Target, beta-L-arabinobiosidase (hypBA2) from Bifidobacterium longum subsp. longum: TNVDSASKSTTNVAKDADVTGTTYAEKDTNYPAKNAVDGKTVMESFWGTKGSENKTDTLNIKFKDGKQKIDDIRLYFYQSSSSQTISGYAEPANYKLEYQKDDGTWAPIADQVRTPNYAGANYNRIQFTPVETTTIRVTFTPQAGMAVGVKEIEAYNT

Starting antibody Fv, with heavy (HC) and light (LC) chains each numbered sequentially: VH: QVQLVQSGAEVKKPGASVKVSCKAFGYTFTGHYLHWVRQAPGQGLEWVGWINPNSGYTNYAQKFQGRVTMTRDTSISTAYMELSRLRSDDTAVYYCARVRWGYDAFDIWGQGTMVTVSS VL: DIQMTQSPSSVSASVGDRVTIACRASQSISSYLNWYQQRPGKAPQLLIYAASSLQSGVPSRFSGSGSGTDFTLTINSLQPEDFATYYCQQSYYTPWTFGGGTKLEIK

All structures were modeled, and every binding effect is a prediction rather than a measurement.

## Design 1

With HC Tyr57→Asp and LC Thr94→Tyr, predicted binding was probably worse than for the starting design, which remained the current lead. HC position 57 lost a glancing contact with target Ala93. In CDR-L3, LC position 94 exchanged a backbone hydrogen bond to target Lys55 for marginal contacts with target Asn94 and Thr141, perhaps a poor trade.

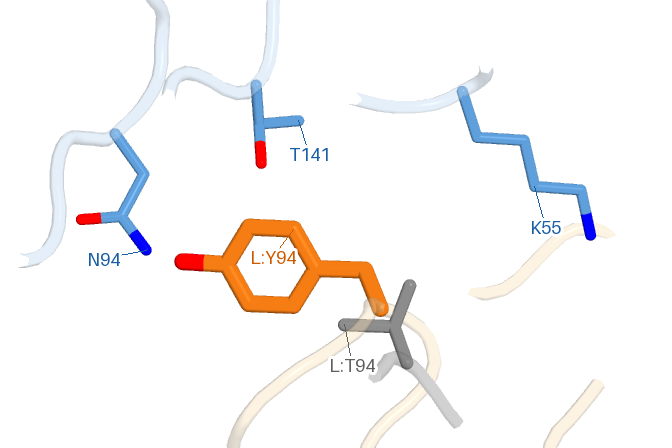
LC Thr94→Tyr, with the old side chain gray, the new one orange, and target Lys55, Asn94 and Thr141 blue. Throughout, dashed lines are the polar contacts of just the one model drawn; a bond that most other predictions lack is treated as absent in the text.

## Design 2

After HC Tyr57→Asp and LC Ser53→Tyr, predicted binding deteriorated sharply, and both were discarded. HC Tyr57 had only grazed target Ala93, and LC Ser53 in CDR-L2 had no persistent contact. The new complex could not be modeled reliably, leaving the decline unexplained.

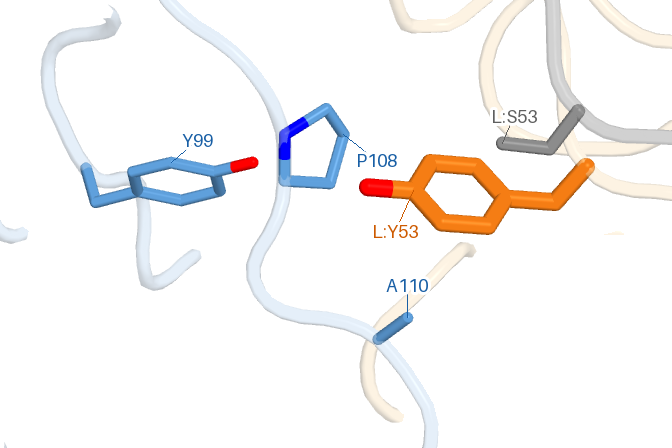
LC Ser53→Tyr with target Tyr99, Pro108 and Ala110.

## Design 3

Pairing HC Tyr57→Asp with LC Tyr93→Trp was predicted to be strongly destabilizing for binding, and the lead was unchanged. LC Tyr93 had not engaged the target consistently. The larger indole may have fitted CDR-L3 poorly, but no dependable binding geometry emerged to show this.

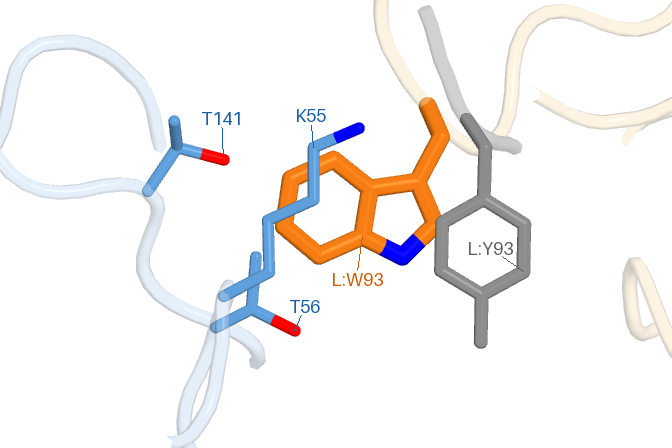
LC Tyr93→Trp with target Lys55, Thr56 and Thr141.

## Design 4

With HC Asn54→Tyr and HC Tyr57→Asp in CDR-H2, recognition of the target was expected to deteriorate slightly. HC Tyr54 lay against target Tyr118 as the asparagine had, while HC Asp57 found no partner. HC Trp101 lost its packing against target Asn117 and its hydrogen bond to that residue's backbone, a plausible source of the decline. Neither substitution was kept.

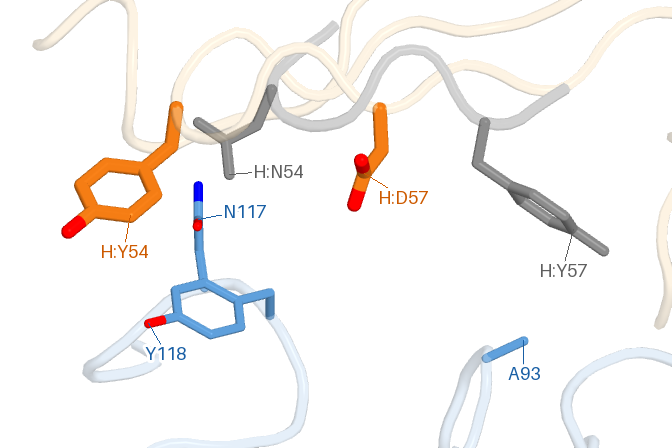
HC Asn54→Tyr and Tyr57→Asp with target Ala93, Asn117 and Tyr118.

## Design 5

The design combining HC Tyr57→Asn with LC Gln27→Glu, Ser53→Arg, Tyr92→Trp and Thr94→Tyr was predicted to bind better and became the current lead. LC Tyr92 had skimmed target Lys96, Glu98, Arg137 and Thr139, whereas the tryptophan settled against target Lys96 and Thr139. A broad indole suits the aliphatic parts of these strand residues, although its contribution was not isolated.

LC Tyr93 gained packing against target Lys55, LC Arg53 brushed target Ala110, and LC Tyr94 grazed target Asn94. HC Asn57 and LC Glu27 made no lasting contact. The predicted gain came despite lost hydrogen bonds from LC position 94 to target Lys55 and from HC Trp101 to target Asn117.

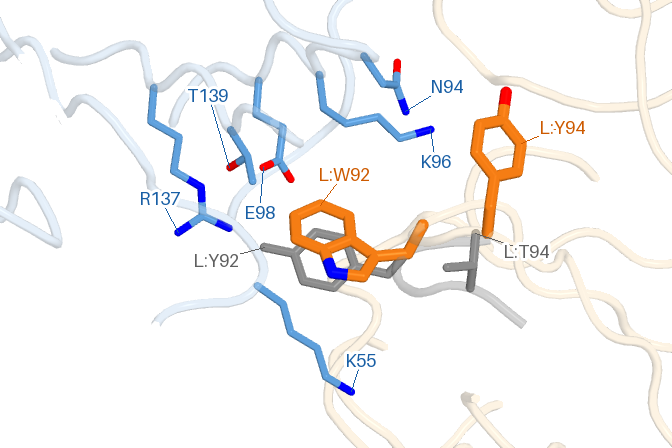
LC Tyr92→Trp and Thr94→Tyr with target Lys55, Asn94, Lys96, Glu98, Arg137 and Thr139.

## Design 6

After HC Gly31→Thr and LC Tyr94→Asn, predicted binding remained comparable, and neither was adopted. Before and after, HC position 31 lightly touched target Asn117 and LC position 94 lightly touched target Asn94. Contacts this loose apparently tolerated changes in side-chain size.

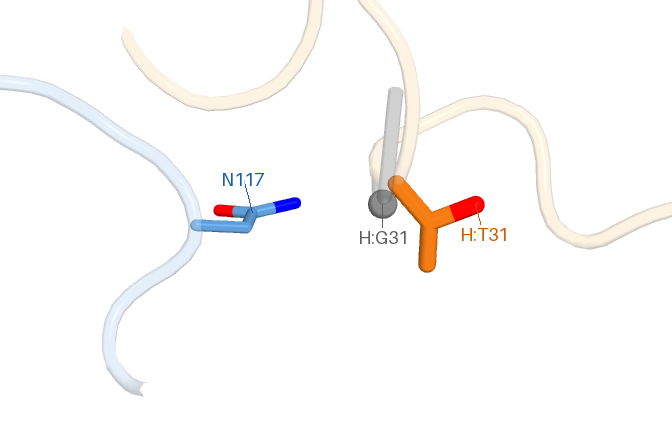
HC Gly31→Thr with target Asn117.

## Design 7

HC Asn57→Asp with LC Trp96→Tyr was computed to be neutral for binding, so the current lead stood. HC position 57 stayed disengaged. Unlike the tryptophan, LC Tyr96 hydrogen-bonded to target Asn94. Further hydrogen bonds linked the HC Gly31 backbone to target Asn117, HC Asn54 to target Tyr118, and HC Tyr103 to the target Ile109 backbone. These brought no evident benefit, possibly because polar groups must give up water to pair.

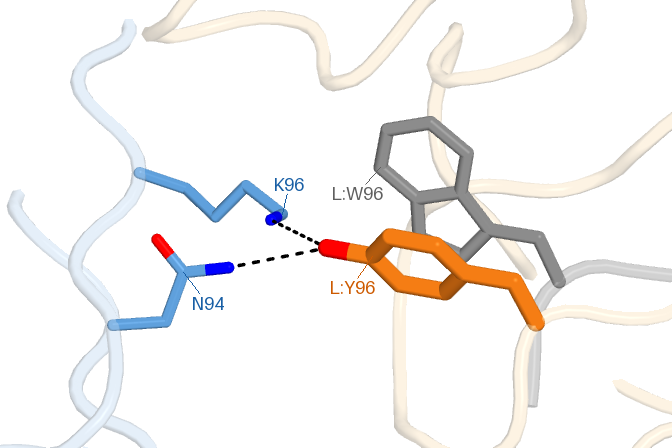
LC Trp96→Tyr with target Asn94 and Lys96.

## Design 8

With HC Asn57→Asp and HC Arg100→Pro, recognition was expected to continue essentially unaltered, and the pair was not retained. Neither position held a stable contact before or after, which may explain why the charge changes and a proline in CDR-H3 were tolerated. HC Asn54 gained a hydrogen bond to target Asn117.

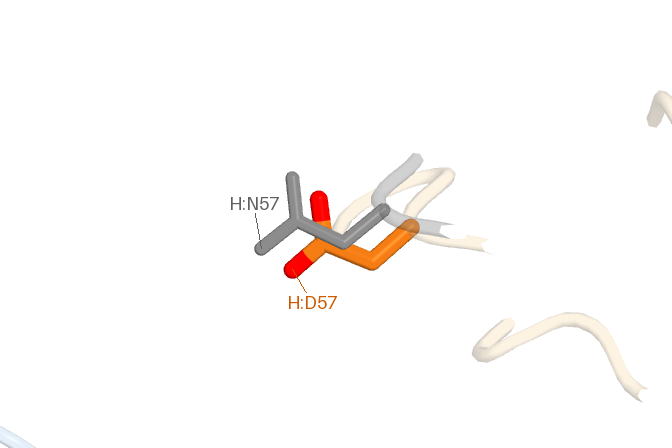
HC Asn57→Asp, with no target residue near enough to draw.

## Design 9

The design carrying HC Arg100→Tyr, LC Tyr93→Thr and LC Trp96→Tyr was predicted to bind better and became the current lead. Replacing disengaged residues, HC Tyr100 brushed target Gln112, and LC Tyr96 brushed target Asn94 and Lys96. The smaller LC Thr93 loosened contact with target Lys55 and Thr56.

Hydrogen bonds formed from the HC Gly31 backbone to target Asn117, from HC Tyr103 to the target Ile109 backbone, and from the LC Tyr94 backbone to target Lys55. HC Asp104 lost its salt bridge to target Lys96. The substitutions may have acted together by reseating neighboring residues.

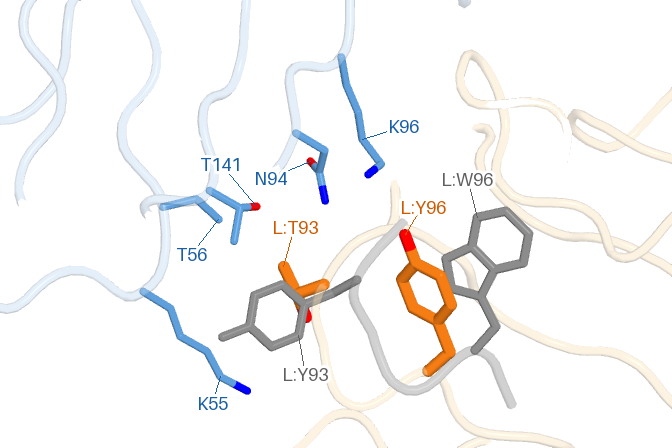
LC Tyr93→Thr and Trp96→Tyr with target Lys55, Thr56, Asn94, Lys96 and Thr141.

## Design 10

After HC Gly31→Met, His32→Met, Tyr33→Trp and Asn52→Val, together with LC Tyr32→Asp, predicted binding deteriorated greatly, and the set was dropped. In the current lead, LC Tyr32 rested against target Lys96, Glu98 and Pro108 and hydrogen-bonded to the target Leu97 backbone. Aspartate would remove that ring and put negative charge near target Glu98.

Added bulk may also have disturbed the hydrogen bonds from HC Gly31 to target Asn117 and from HC Tyr33 to target Ala93. HC His32 and Asn52 had made little or no contact. The new placement was too uncertain to confirm either explanation.

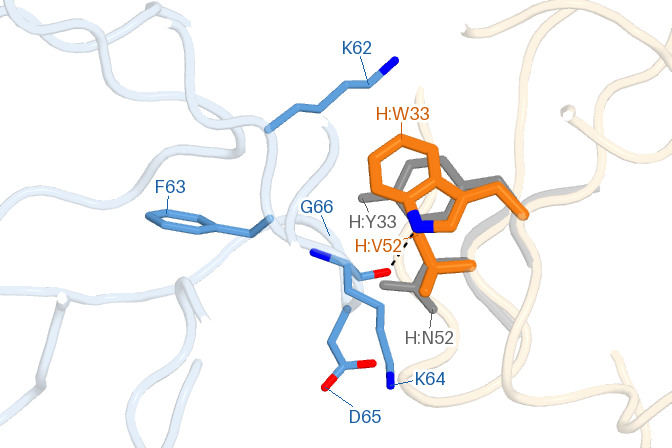
HC Tyr33→Trp and Asn52→Val, with the old binder overlaid on the new pose, beside target Lys62, Phe63, Lys64, Asp65 and Gly66.

## Design 11

HC Trp50→Ile, Asn57→Leu and Trp101→Tyr with LC Tyr32→Trp were predicted to destabilize binding and were not kept. HC Ile50 lost the tryptophan's packing against target Ala93. HC Leu57 offered only packing to target Gln143, with which the asparagine had by then formed a hydrogen bond. LC Trp32 preserved the ring contacts but hydrogen-bonded to target Glu98 instead of the Leu97 backbone, and HC Tyr103 lost its bond to target Ile109.

These losses apparently outweighed the gains, which included broader packing by HC Tyr101 and its hydrogen bonds to the backbone of target Gln112 and Arg114.

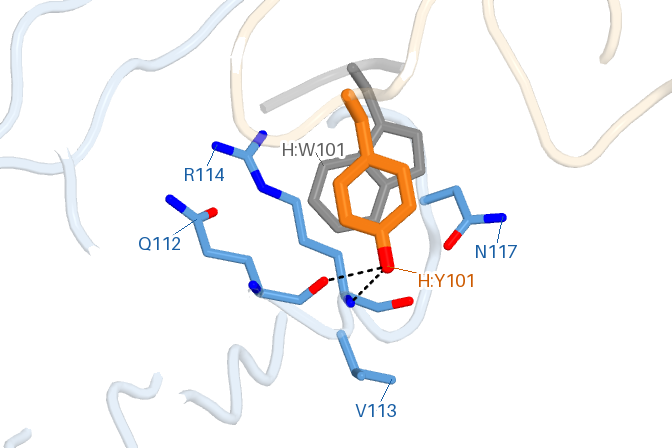
HC Trp101→Tyr with target Gln112, Val113, Arg114 and Asn117.

## Design 12

With HC His32→Tyr, Val99→Ile, Tyr100→Trp, Trp101→His and Gly102→Ala, recognition was expected to improve, and this design became the current lead. HC Tyr32 gave CDR-H1 new packing against target Asn117. Where HC Trp101 had leaned on target Arg114 and Asn117, the histidine lay against target Asn117 and Tyr118 and hydrogen-bonded through its own backbone to target Arg114. HC Ala102 firmed a faint contact with target Gln112, while HC Ile99 and Trp100 made no persistent contact.

HC Tyr103 gained a hydrogen bond to the target Gln112 backbone, and HC Asp104 regained its salt bridge with target Lys96. A closer CDR-H3 fit may have outweighed losing the HC Tyr33 bond to target Ala93 and the HC Asn54 packing against target Tyr118.

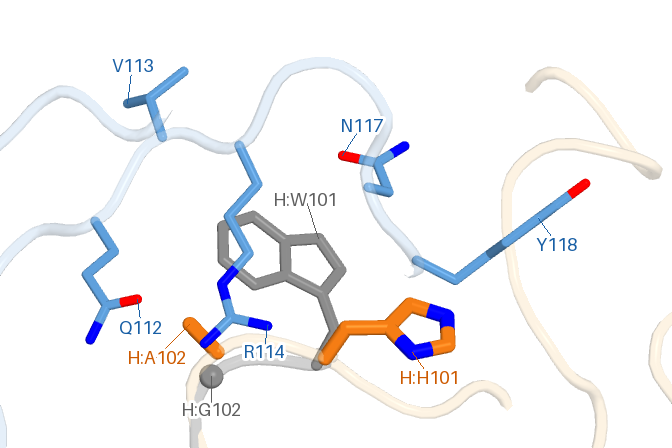
HC Trp101→His and Gly102→Ala with target Gln112, Val113, Arg114, Asn117 and Tyr118.

## Design 13

The HC Ala102→Tyr design was predicted to bind worse, so alanine stayed. The ring spread across target Gln112, Val113 and Arg114, with hydrogen bonds to target Asn117 and the Arg114 backbone. Gains elsewhere included a salt bridge from LC Asp1 to target Lys55. However, hydrogen bonds broke between HC His101 and target Arg114, HC Tyr103 and target Gln112, and LC Tyr94 and target Lys55. The larger side chain probably made its contacts by displacing more useful ones.

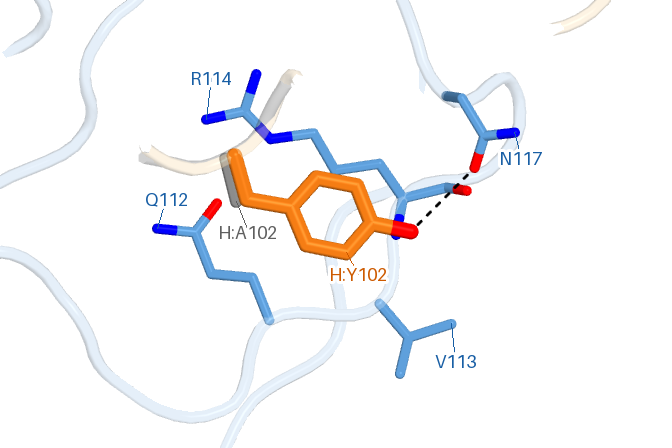
HC Ala102→Tyr with target Gln112, Val113, Arg114 and Asn117.

## Design 14

After HC Asn54→Leu and Tyr103→Ile, predicted binding remained comparable, and the lead was unchanged. HC position 54 still grazed target Tyr118. HC Ile103, lacking a hydroxyl, gave up hydrogen bonds to the backbone of target Ile109, Asp111 and Gln112 and only skimmed target Pro108 and Ala110. Compensation may have come from LC Trp92 packing against target Glu98 and from new hydrogen bonds joining HC Asn52 to target Tyr118 and LC Tyr96 to target Lys96.

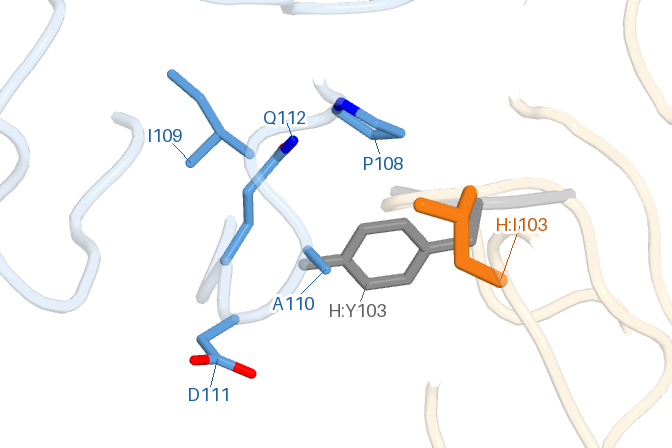
HC Tyr103→Ile with target Pro108, Ile109, Ala110, Asp111 and Gln112.

## What the predictions favored

Design 12, which also built on designs 5 and 9, was the best overall, with a confidently modeled interface and far better predicted binding than the start: VH: QVQLVQSGAEVKKPGASVKVSCKAFGYTFTGYYLHWVRQAPGQGLEWVGWINPNSGNTNYAQKFQGRVTMTRDTSISTAYMELSRLRSDDTAVYYCARIWHAYDAFDIWGQGTMVTVSS VL: DIQMTQSPSSVSASVGDRVTIACRASESISSYLNWYQQRPGKAPQLLIYAASRLQSGVPSRFSGSGSGTDFTLTINSLQPEDFATYYCQQSWTYPYTFGGGTKLEIK

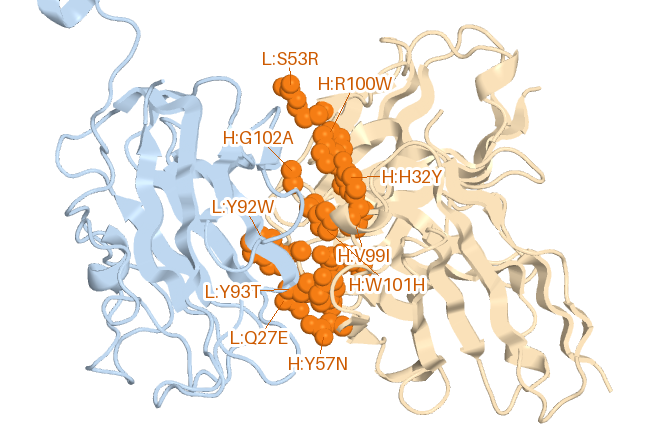
The final complex, with the target pale blue, the binder pale orange, and side chains that differ from the start as orange spheres.

Over the target strand bearing Lys96 and Glu98, the predictions favored aromatic packing from LC Tyr32 and Trp92. Polar partners surrounded these rings: LC Ser30 hydrogen-bonded to target Glu98, HC Asp104 formed a salt bridge with target Lys96, and LC Arg53 formed another with target Asp111. Aromatic HC Trp50 covered target Ala93, polar HC Asn57 met target Gln143, and LC Tyr94 engaged target Lys55, Asn94 and Thr141.

Along target Ile109 to Tyr118, they favored backbone hydrogen bonding and closely fitted side chains, with tyrosine at HC 32, a compact ring at HC 101 and a small residue at HC 102. HC Tyr103 bonded to this stretch but appeared replaceable. They disfavored tyrosine's bulk at HC 102, the only substitution tested alone. Less certainly, they disfavored replacing LC Tyr32, shrinking HC Trp50, enlarging HC Tyr33, or introducing tyrosine at LC 53 or tryptophan at LC 93.